The starting design is a nanobody whose binding loops, helped by its framework, lie against a mostly helical patch of a phage gp6-like head-tail connector protein from Enterobacterales.

Target: MLALEKVKGQCRIDSDYHGEDDLLTSYIRASYRFVENFTRRKLMETLPADTNPHDFCEGAPLLFDADIETAMLLLIVHWYANREAVVIGESATKMPLAVEELLQPYKVYGL

Starting design: EVQLVESGGGLVQAGGSLRLSCVASGITIGDYIMAWYRQPPGNERDWVATIYEEHTHYADSVKGRFTVSRDNAKNTLYLQMNSLEPEDTATYYCWDAASDIWGQGTLVTVSS

A model of the two together, with the target as the first chain:
């Protein structure tokens, strides 16, 4: 799970300032869901022992690792930088290109 | 105030190498997420590489040829570009994710 202190670090928020902890926790949850929705996979801290690494089907486990973490942090930092803007609809159309590029290799296509 | 200034661009023959620099001021680049993007003439800006802590990630088109790194003592982000191709011709931009600040860009022209 992506740690709040790491998020605060990337947003350049002092570790002893807690006034936005609830907001950032909400962003962490949203980034987790974004990754799962974009890839159509289930994000996990560890892969099950019987995981088939060649199984690219809907709901297949996706290991939380550095590239996924980087994509999630990019999302959170972006939302934080724009937190004063009007909160409307589709945030994916305003995301840094790197988010989609980092997640694309893991994406399961189809319904 | 955060400022990013790129340098090191120029004209180079295909197969050649260049190293781009991005000097940051107003922030310490540390372990923060930073990236290189490029904008080919007449096209939209494309992602090139991202660095986060010790982790680096690259677009498929540059993987194995380009290396992103940083020197925290000089507060500078680098992009080492090897085996350059005409398709690498673009203005290269440094980007800081937290501030959403871009540099002014440095032009790289690769002639065949």
């Amino acid at each position: 799970m992506l740690a709040l202190e790491k998020v605060k670090g990337q947003c350049r928020i002092d570790s002893d300032y807690h006034g936005e902890d609830d907001l950032l926790t909400s962003y962490i949850r949203a980034s987790y869901r974004f990754v799962e929705n974009f890839t159509r996979r289930k994000l996990m801290e560890t892969l099950p022992a019987d995981t088939n690494p060649h199984d690219f089907c809907e709901g297949a486990p996706l290991l939380f690792d550095a590239d996924i973490e980087t994509a999630m942090l990019l999302l959170i930092v972006h939302w934080y930088a724009n937190r004063e803007a009007v909160v409307i609809g589709e945030s994916a159309t305003k995301m840094p290109l790197a988010v989609e590029e980092l997640l694309q290799p893991y994406k399961v296509y189809g319904l | 105030e955060v400022q990013l200034v790129e340098s090191g661009g120029g004209l180079v023959q295909a197969g050649g190498s260049l190293r781009l620099s991005c000097v940051a001021s107003g922030i310490t680049i540390g372990d923060y997420i930073m990236a290189w993007y490029r904008q080919p003439p007449g096209n939209e800006r494309d992602w090139v590489a991202t660095i986060y802590e010790e982790h680096t990630h690259y677009a498929d088109s540059v993987k194995g040829r380009f290396t992103v790194s940083r020197d925290n003592a000089k507060n500078t982000l680098y992009l080492q570009m090897n085996s350059l191709e005409p398709e690498d011709t673009a203005t290269y931009y440094c980007w800081d994710a937290a501030s959403d600040i871009w540099g002014q860009g440095t032009l790289v022209t690769v002639s065949s």

All structures and binding effects here are computed estimates, and none has been tested at the bench. Numbering runs sequentially along each chain, without an antibody scheme.

The binder's CDR1 and CDR3 loops surround target Arg12, which forms a salt bridge with binder Asp96. CDR2 faces target Lys6, Asp67, Glu69 and Thr70, while the binder's Ile33, Tyr37, Trp47 and Trp95 cover a largely hydrophobic stretch. Each mutant changes binder residues in the running best, initially this design.

## Mutant 1

Is D96N/A98Y a predicted upgrade over the running best for binding?

Result: No, it's a steep downgrade. In CDR3, Asn96 lacks the charge that paired with target Arg12, and tyrosine adds bulk where Ala98 touched that arginine. Either could be responsible, as the mutant has no reliable pose.

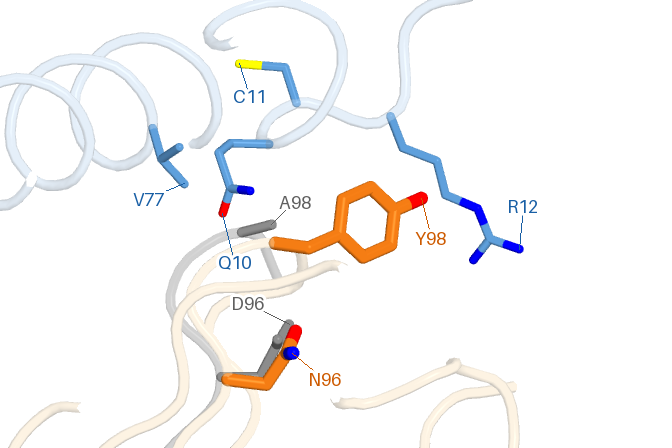
D96N/A98Y near target Gln10, Cys11, Arg12 and Val77, with old side chains gray, new ones orange and target residues blue. In every panel, a dashed line is a polar contact in that particular model; the text goes by what most predictions agree on, which may be fewer bonds.

## Mutant 2

If we make T28V/Y32W, do we lose predicted affinity?

Result: Yes, it falls. In CDR1, Tyr32 rests against target Gly9, Gln10 and Arg12, but tryptophan keeps only Arg12, suggesting that the larger ring fits poorly. Val28 also gives up threonine's faint contact with that arginine.

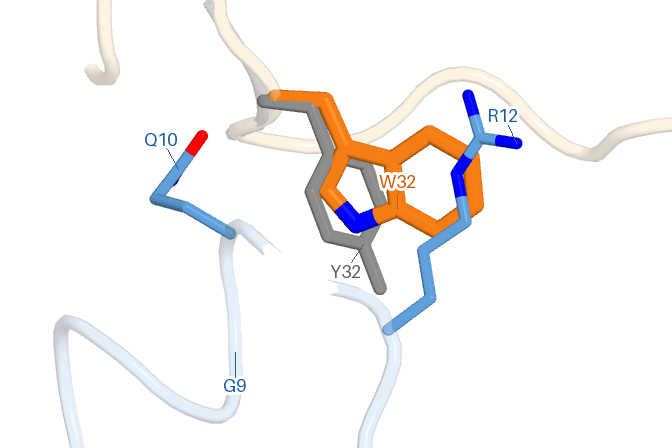
Y32W beside target Gly9, Gln10 and Arg12.

## Mutant 3

Does T28D/Y32H retain less computed affinity than the running best?

Result: Yes, it retains less. His32 hydrogen-bonds to target Arg12 and the Gly9 backbone, while Asp28, like threonine, only grazes Arg12. Elsewhere, binder Tyr52 loses its hydrogen bond to target Glu69, which may offset the gains.

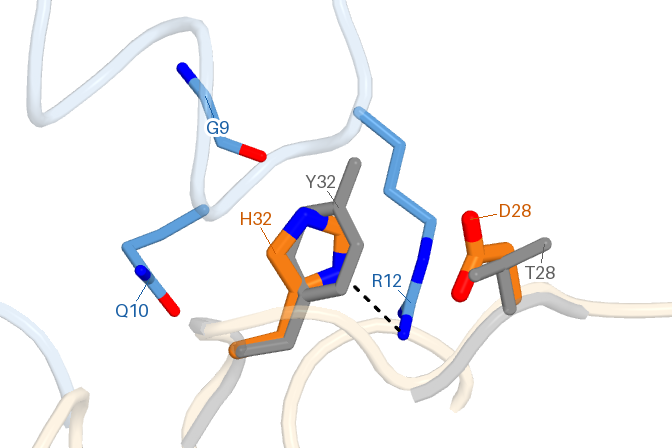
T28D/Y32H beside target Gly9, Gln10 and Arg12.

## Mutant 4

Can you tell me if H55R/A98K compromises predicted binding?

Result: Yes, severely. His55 in CDR2 lay against target Ala66, and binder Ala98 against target Arg12. Lysine could repel that arginine, but with no dependable pose this remains a guess.

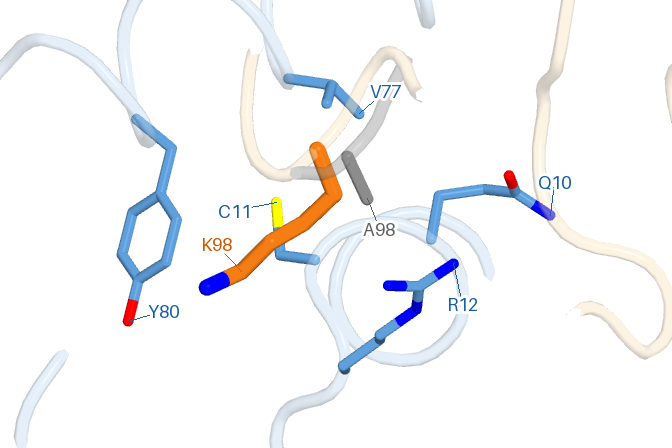
A98K near target Gln10, Cys11, Arg12, Val77 and Tyr80.

## Mutant 5

Is W95Y/S99A an upgrade in modelled binding?

Result: No, it's roughly a sideways move, and the starting design stays. In CDR3, Tyr95 loses tryptophan's packing against target Leu74 and Pro96, while position 99 still just brushes Arg12. Binder Ala98 shifts from target Arg12 to Val77, and binder Tyr32 leaves target Gly9. The contacts don't explain why the losses cost so little.

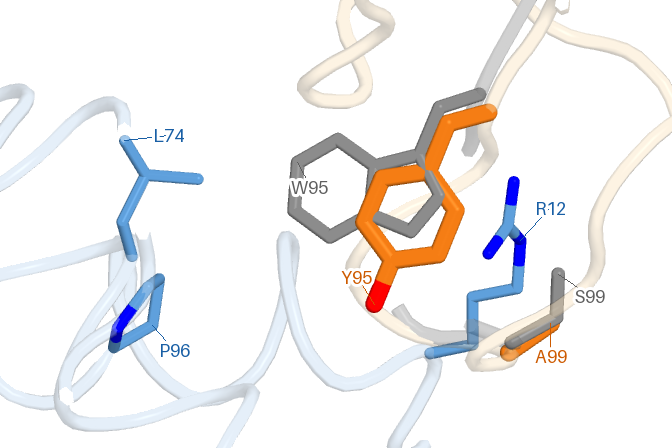
W95Y/S99A with target Arg12, Leu74 and Pro96.

## Mutant 6

If we make Y52D/A97V, should we expect to lose affinity?

Result: Yes, it is predicted to fall sharply, and no convincing pose emerges. Tyr52 in CDR2 spans target Gln10, Glu69, Thr70 and Leu73. Aspartate probably covers less and may repel Glu69. Valine also enlarges CDR3's Ala97, which only skimmed target Leu74 and Val77.

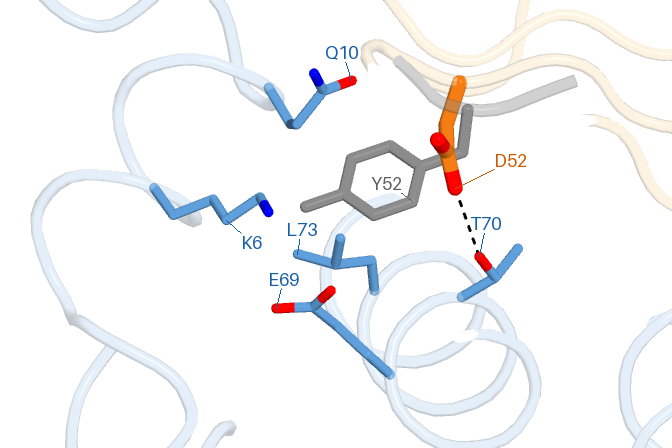
Y52D among target Lys6, Gln10, Glu69, Thr70 and Leu73.

## Mutant 7

Does D31G/Y32S retain less predicted affinity than the running best?

Result: No, it holds more and becomes the running best. Gly31 keeps aspartate's hydrogen bond to target Gln10, which uses the backbone and needs no side chain. Ser32 trades tyrosine's packing for a hydrogen bond to target Arg12. Smaller residues may let CDR1 settle more comfortably, though neither replacement can take the credit alone.

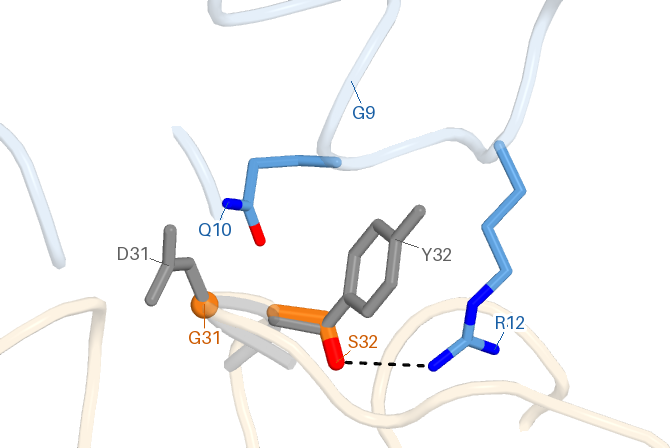
D31G/Y32S beside target Gly9, Gln10 and Arg12.

## Mutant 8

Can you tell me if I33M/A97L compromises modelled binding?

Result: Yes, badly, leaving no trustworthy pose. Ile33 in CDR1 packs against target Gln10, Leu73 and Leu74, and binder Ala97 also borders target Leu74. Both replacements are hydrophobic, so shape or crowding is the likelier problem.

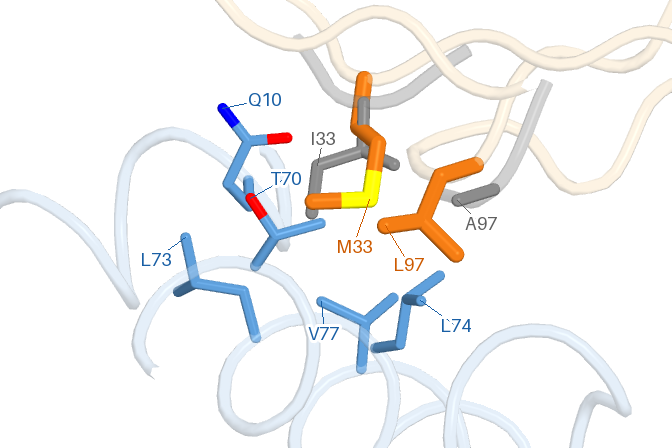
I33M/A97L near target Gln10, Thr70, Leu73, Leu74 and Val77.

## Mutant 9

Is G31Y/Y52K a predicted upgrade over the running best?

Result: No, it's a major downgrade, with an uncertain pose. Lysine could in principle pair with target Glu69, but it lacks the broad packing surface of Tyr52. A ring at position 31 might also disturb the backbone's approach to target Gln10.

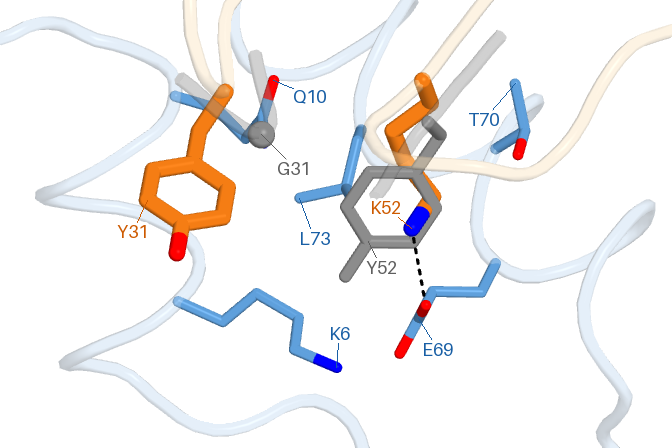
G31Y/Y52K near target Lys6, Gln10, Glu69, Thr70 and Leu73.

## Mutant 10

If we make G31N/H55R, do we lose computed affinity?

Result: Yes, it drops. Asn31 preserves the backbone bond to target Gln10. Arg55 keeps histidine's contact with target Ala66 and adds a salt bridge to Glu69, but it also approaches the positive Lys6, which may cancel the benefit.

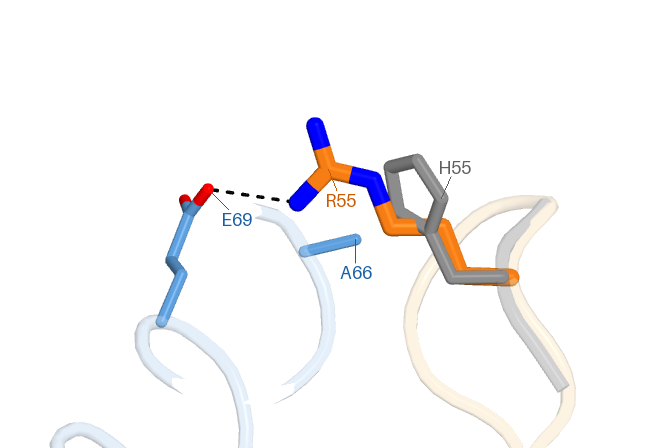
H55R beside target Ala66 and Glu69.

## Mutant 11

Does S32R/A98G retain less modelled affinity than the running best?

Result: Yes, far less. Arg32 replaces serine's hydrogen bond to target Arg12 with a close meeting of like charges. Gly98 loses alanine's packing on that residue, and the salt bridge from binder Asp96 disappears. Repulsion and lost packing plausibly unsettle the site together.

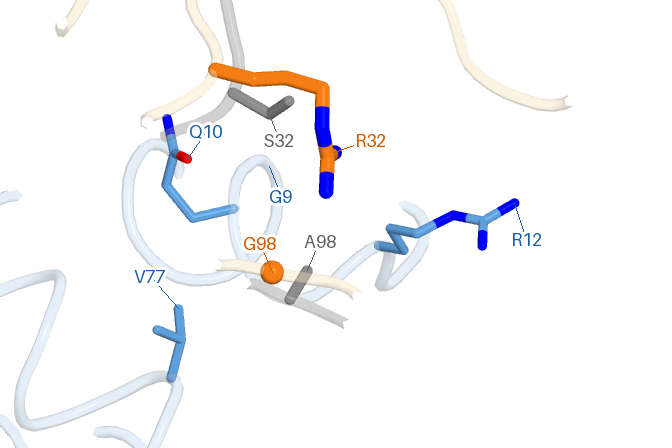
S32R/A98G with target Gly9, Gln10, Arg12 and Val77.

## Mutant 12

Can you tell me if Y52V/A97Y compromises predicted binding?

Result: Yes, heavily. Valine cannot reproduce Tyr52's reach or its hydrogen bond to target Glu69, and Tyr97 may crowd target Leu74 and Val77. Without a credible pose, both explanations are tentative.

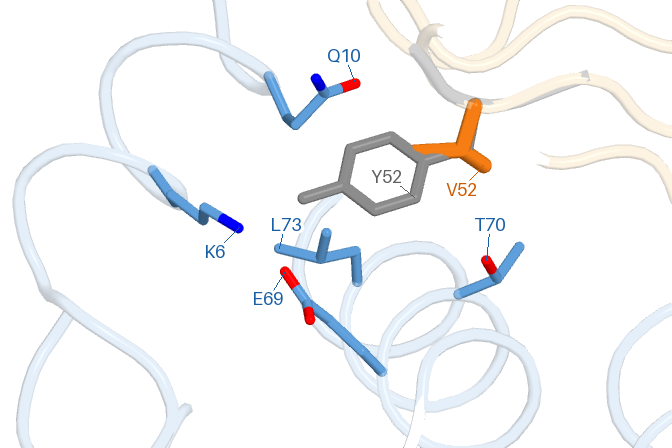
Y52V, laid onto the earlier design's pose, with target Lys6, Gln10, Glu69, Thr70 and Leu73.

## Mutant 13

Is H55R/S99D an upgrade in computed binding?

Result: No, it's a downgrade. Asp99 turns serine's slight contact with target Arg12 into a salt bridge, Arg55 pairs with target Glu69, and binder His57 gains a hydrogen bond to target Asp67. Yet Arg55 again sits near target Lys6, a possible penalty. Extra salt bridges need not improve a design.

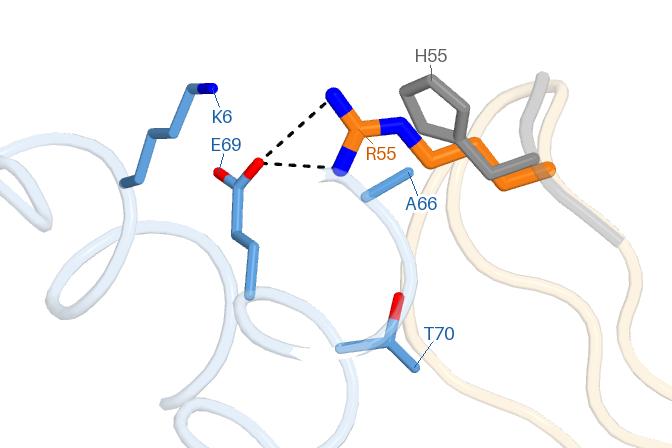
H55R with target Lys6, Ala66, Glu69 and Thr70.

## Mutant 14

If we make G31D/A98L, do we lose predicted affinity?

Result: Yes, it falls steeply. Asp31 keeps the backbone bond to target Gln10, and Leu98 extends alanine's contact with target Arg12 to Cys11 and Val77. Binder Trp47 also gains packing on target Leu102. These contacts don't explain the loss, though leucine may be too bulky here.

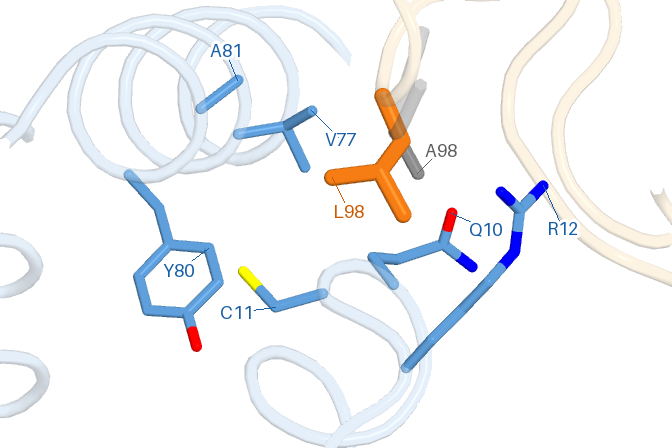
A98L among target Gln10, Cys11, Arg12, Val77, Tyr80 and Ala81.

## Mutant 15

Does H57R/D96V retain less computed affinity than the running best?

Result: Yes, much less. In CDR2, Arg57 gains a salt bridge to target Asp67 but loses histidine's contact with Thr70. Val96 gives up the bridge to target Arg12, and binder Ser32 loses its bond there too, while binder Tyr52 leaves target Gln10. The new ion pair apparently cannot compensate.

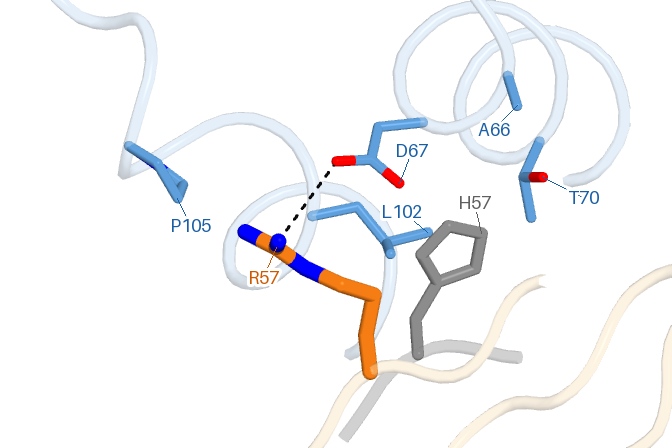
H57R near target Ala66, Asp67, Thr70, Leu102 and Pro105.

## Mutant 16

Can you tell me if G31D/H55N compromises modelled binding?

Result: Yes, it is compromised. Asp31 and Asn55 keep their predecessors' contacts with target Gln10 and Ala66, respectively. Binder Glu53 gains a salt bridge to target Lys6, but binder Ile33 stops packing on target Gln10, which may matter more. The milder loss than with G31D/A98L suggests that Leu98 contributed there.

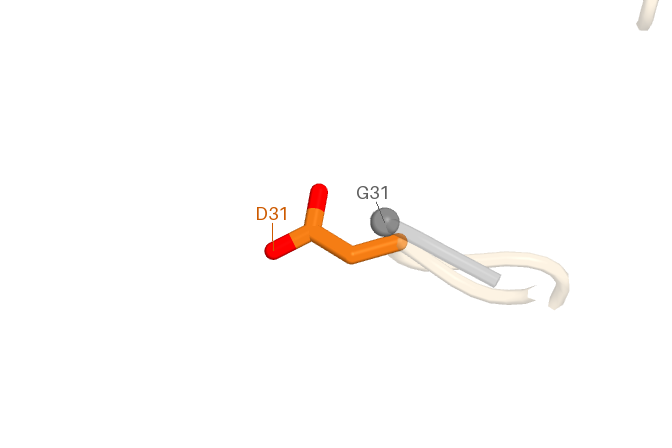
G31D, with no target residue close enough to be drawn.

## Mutant 17

Is I27L/A98G a predicted upgrade for binding?

Result: No, it's a downgrade. Leu27 in CDR1 packs on target Arg12 as isoleucine did, and the binder's Thr28 backbone gains a hydrogen bond there. However, Gly98 makes only glancing contacts, and binder Tyr37 leaves target Leu97. Alanine's methyl group may help seat CDR3.

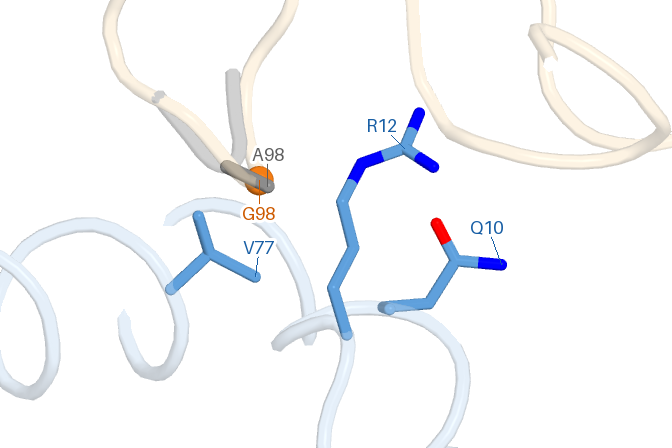
A98G near target Gln10, Arg12 and Val77.

## Mutant 18

If we make S32N/Y52R, do we lose predicted affinity?

Result: No, we gain it, and this mutant becomes the running best. Asn32 exchanges serine's bond to target Arg12 for packing on it, and hydrogen-bonds to the target backbone at Gly9 and Gln10. Arg52 preserves tyrosine's packing, forms a salt bridge with target Glu69, and hydrogen-bonds to target Thr70 and the Ala66 backbone. Together, these gains seem to outweigh its closeness to target Lys6.

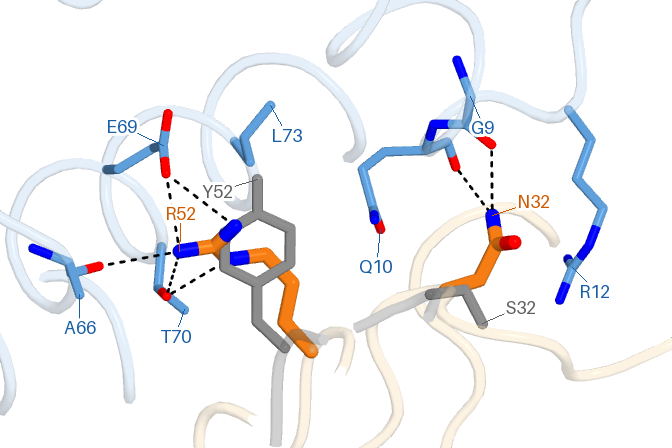
S32N/Y52R with target Gly9, Gln10, Arg12, Ala66, Glu69, Thr70 and Leu73.

## What the target wants

The best design overall carries D31G/Y32N/Y52R relative to the start. It is predicted to bind better, with moderate confidence in the modelled interface.

Final design: EVQLVESGGGLVQAGGSLRLSCVASGITIGGNIMAWYRQPPGNERDWVATIREEHTHYADSVKGRFTVSRDNAKNTLYLQMNSLEPEDTATYYCWDAASDIWGQGTLVTVSS

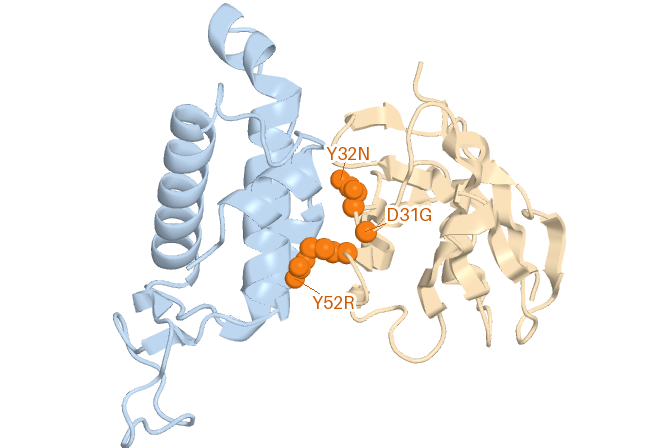
The whole final complex, with the target pale blue, the binder pale orange and side chains that differ from the start as orange spheres.

Because replacements come in pairs, preferences at single positions are inferences. Around target Gly9, Gln10 and Arg12, the predictions favor a binder with glycine at 31, a small, neutral hydrogen-bonding residue at 32, aspartate at 96 and alanine at 98. Rings at 32, positive charges beside target Arg12, and larger residues at 31, 97 or 98 appear best avoided, as does glycine at 98.

At binder position 52, they favor a long side chain that both packs broadly and bonds to target Glu69. Arginine and tyrosine do this, whereas mutants carrying aspartate, valine or lysine fare poorly. Positive charge alone seems insufficient, and histidine remains preferred over arginine at 55 and 57.

Finally, the predictions favor keeping the binder's hydrophobic contacts: Ile27 on target Arg12, Ile33 on target Leu73 and Leu74, and framework Tyr37 and Trp47 around target Leu97. Binder Trp95 covers target Leu74 and Pro96, although tyrosine seems tolerated in its place.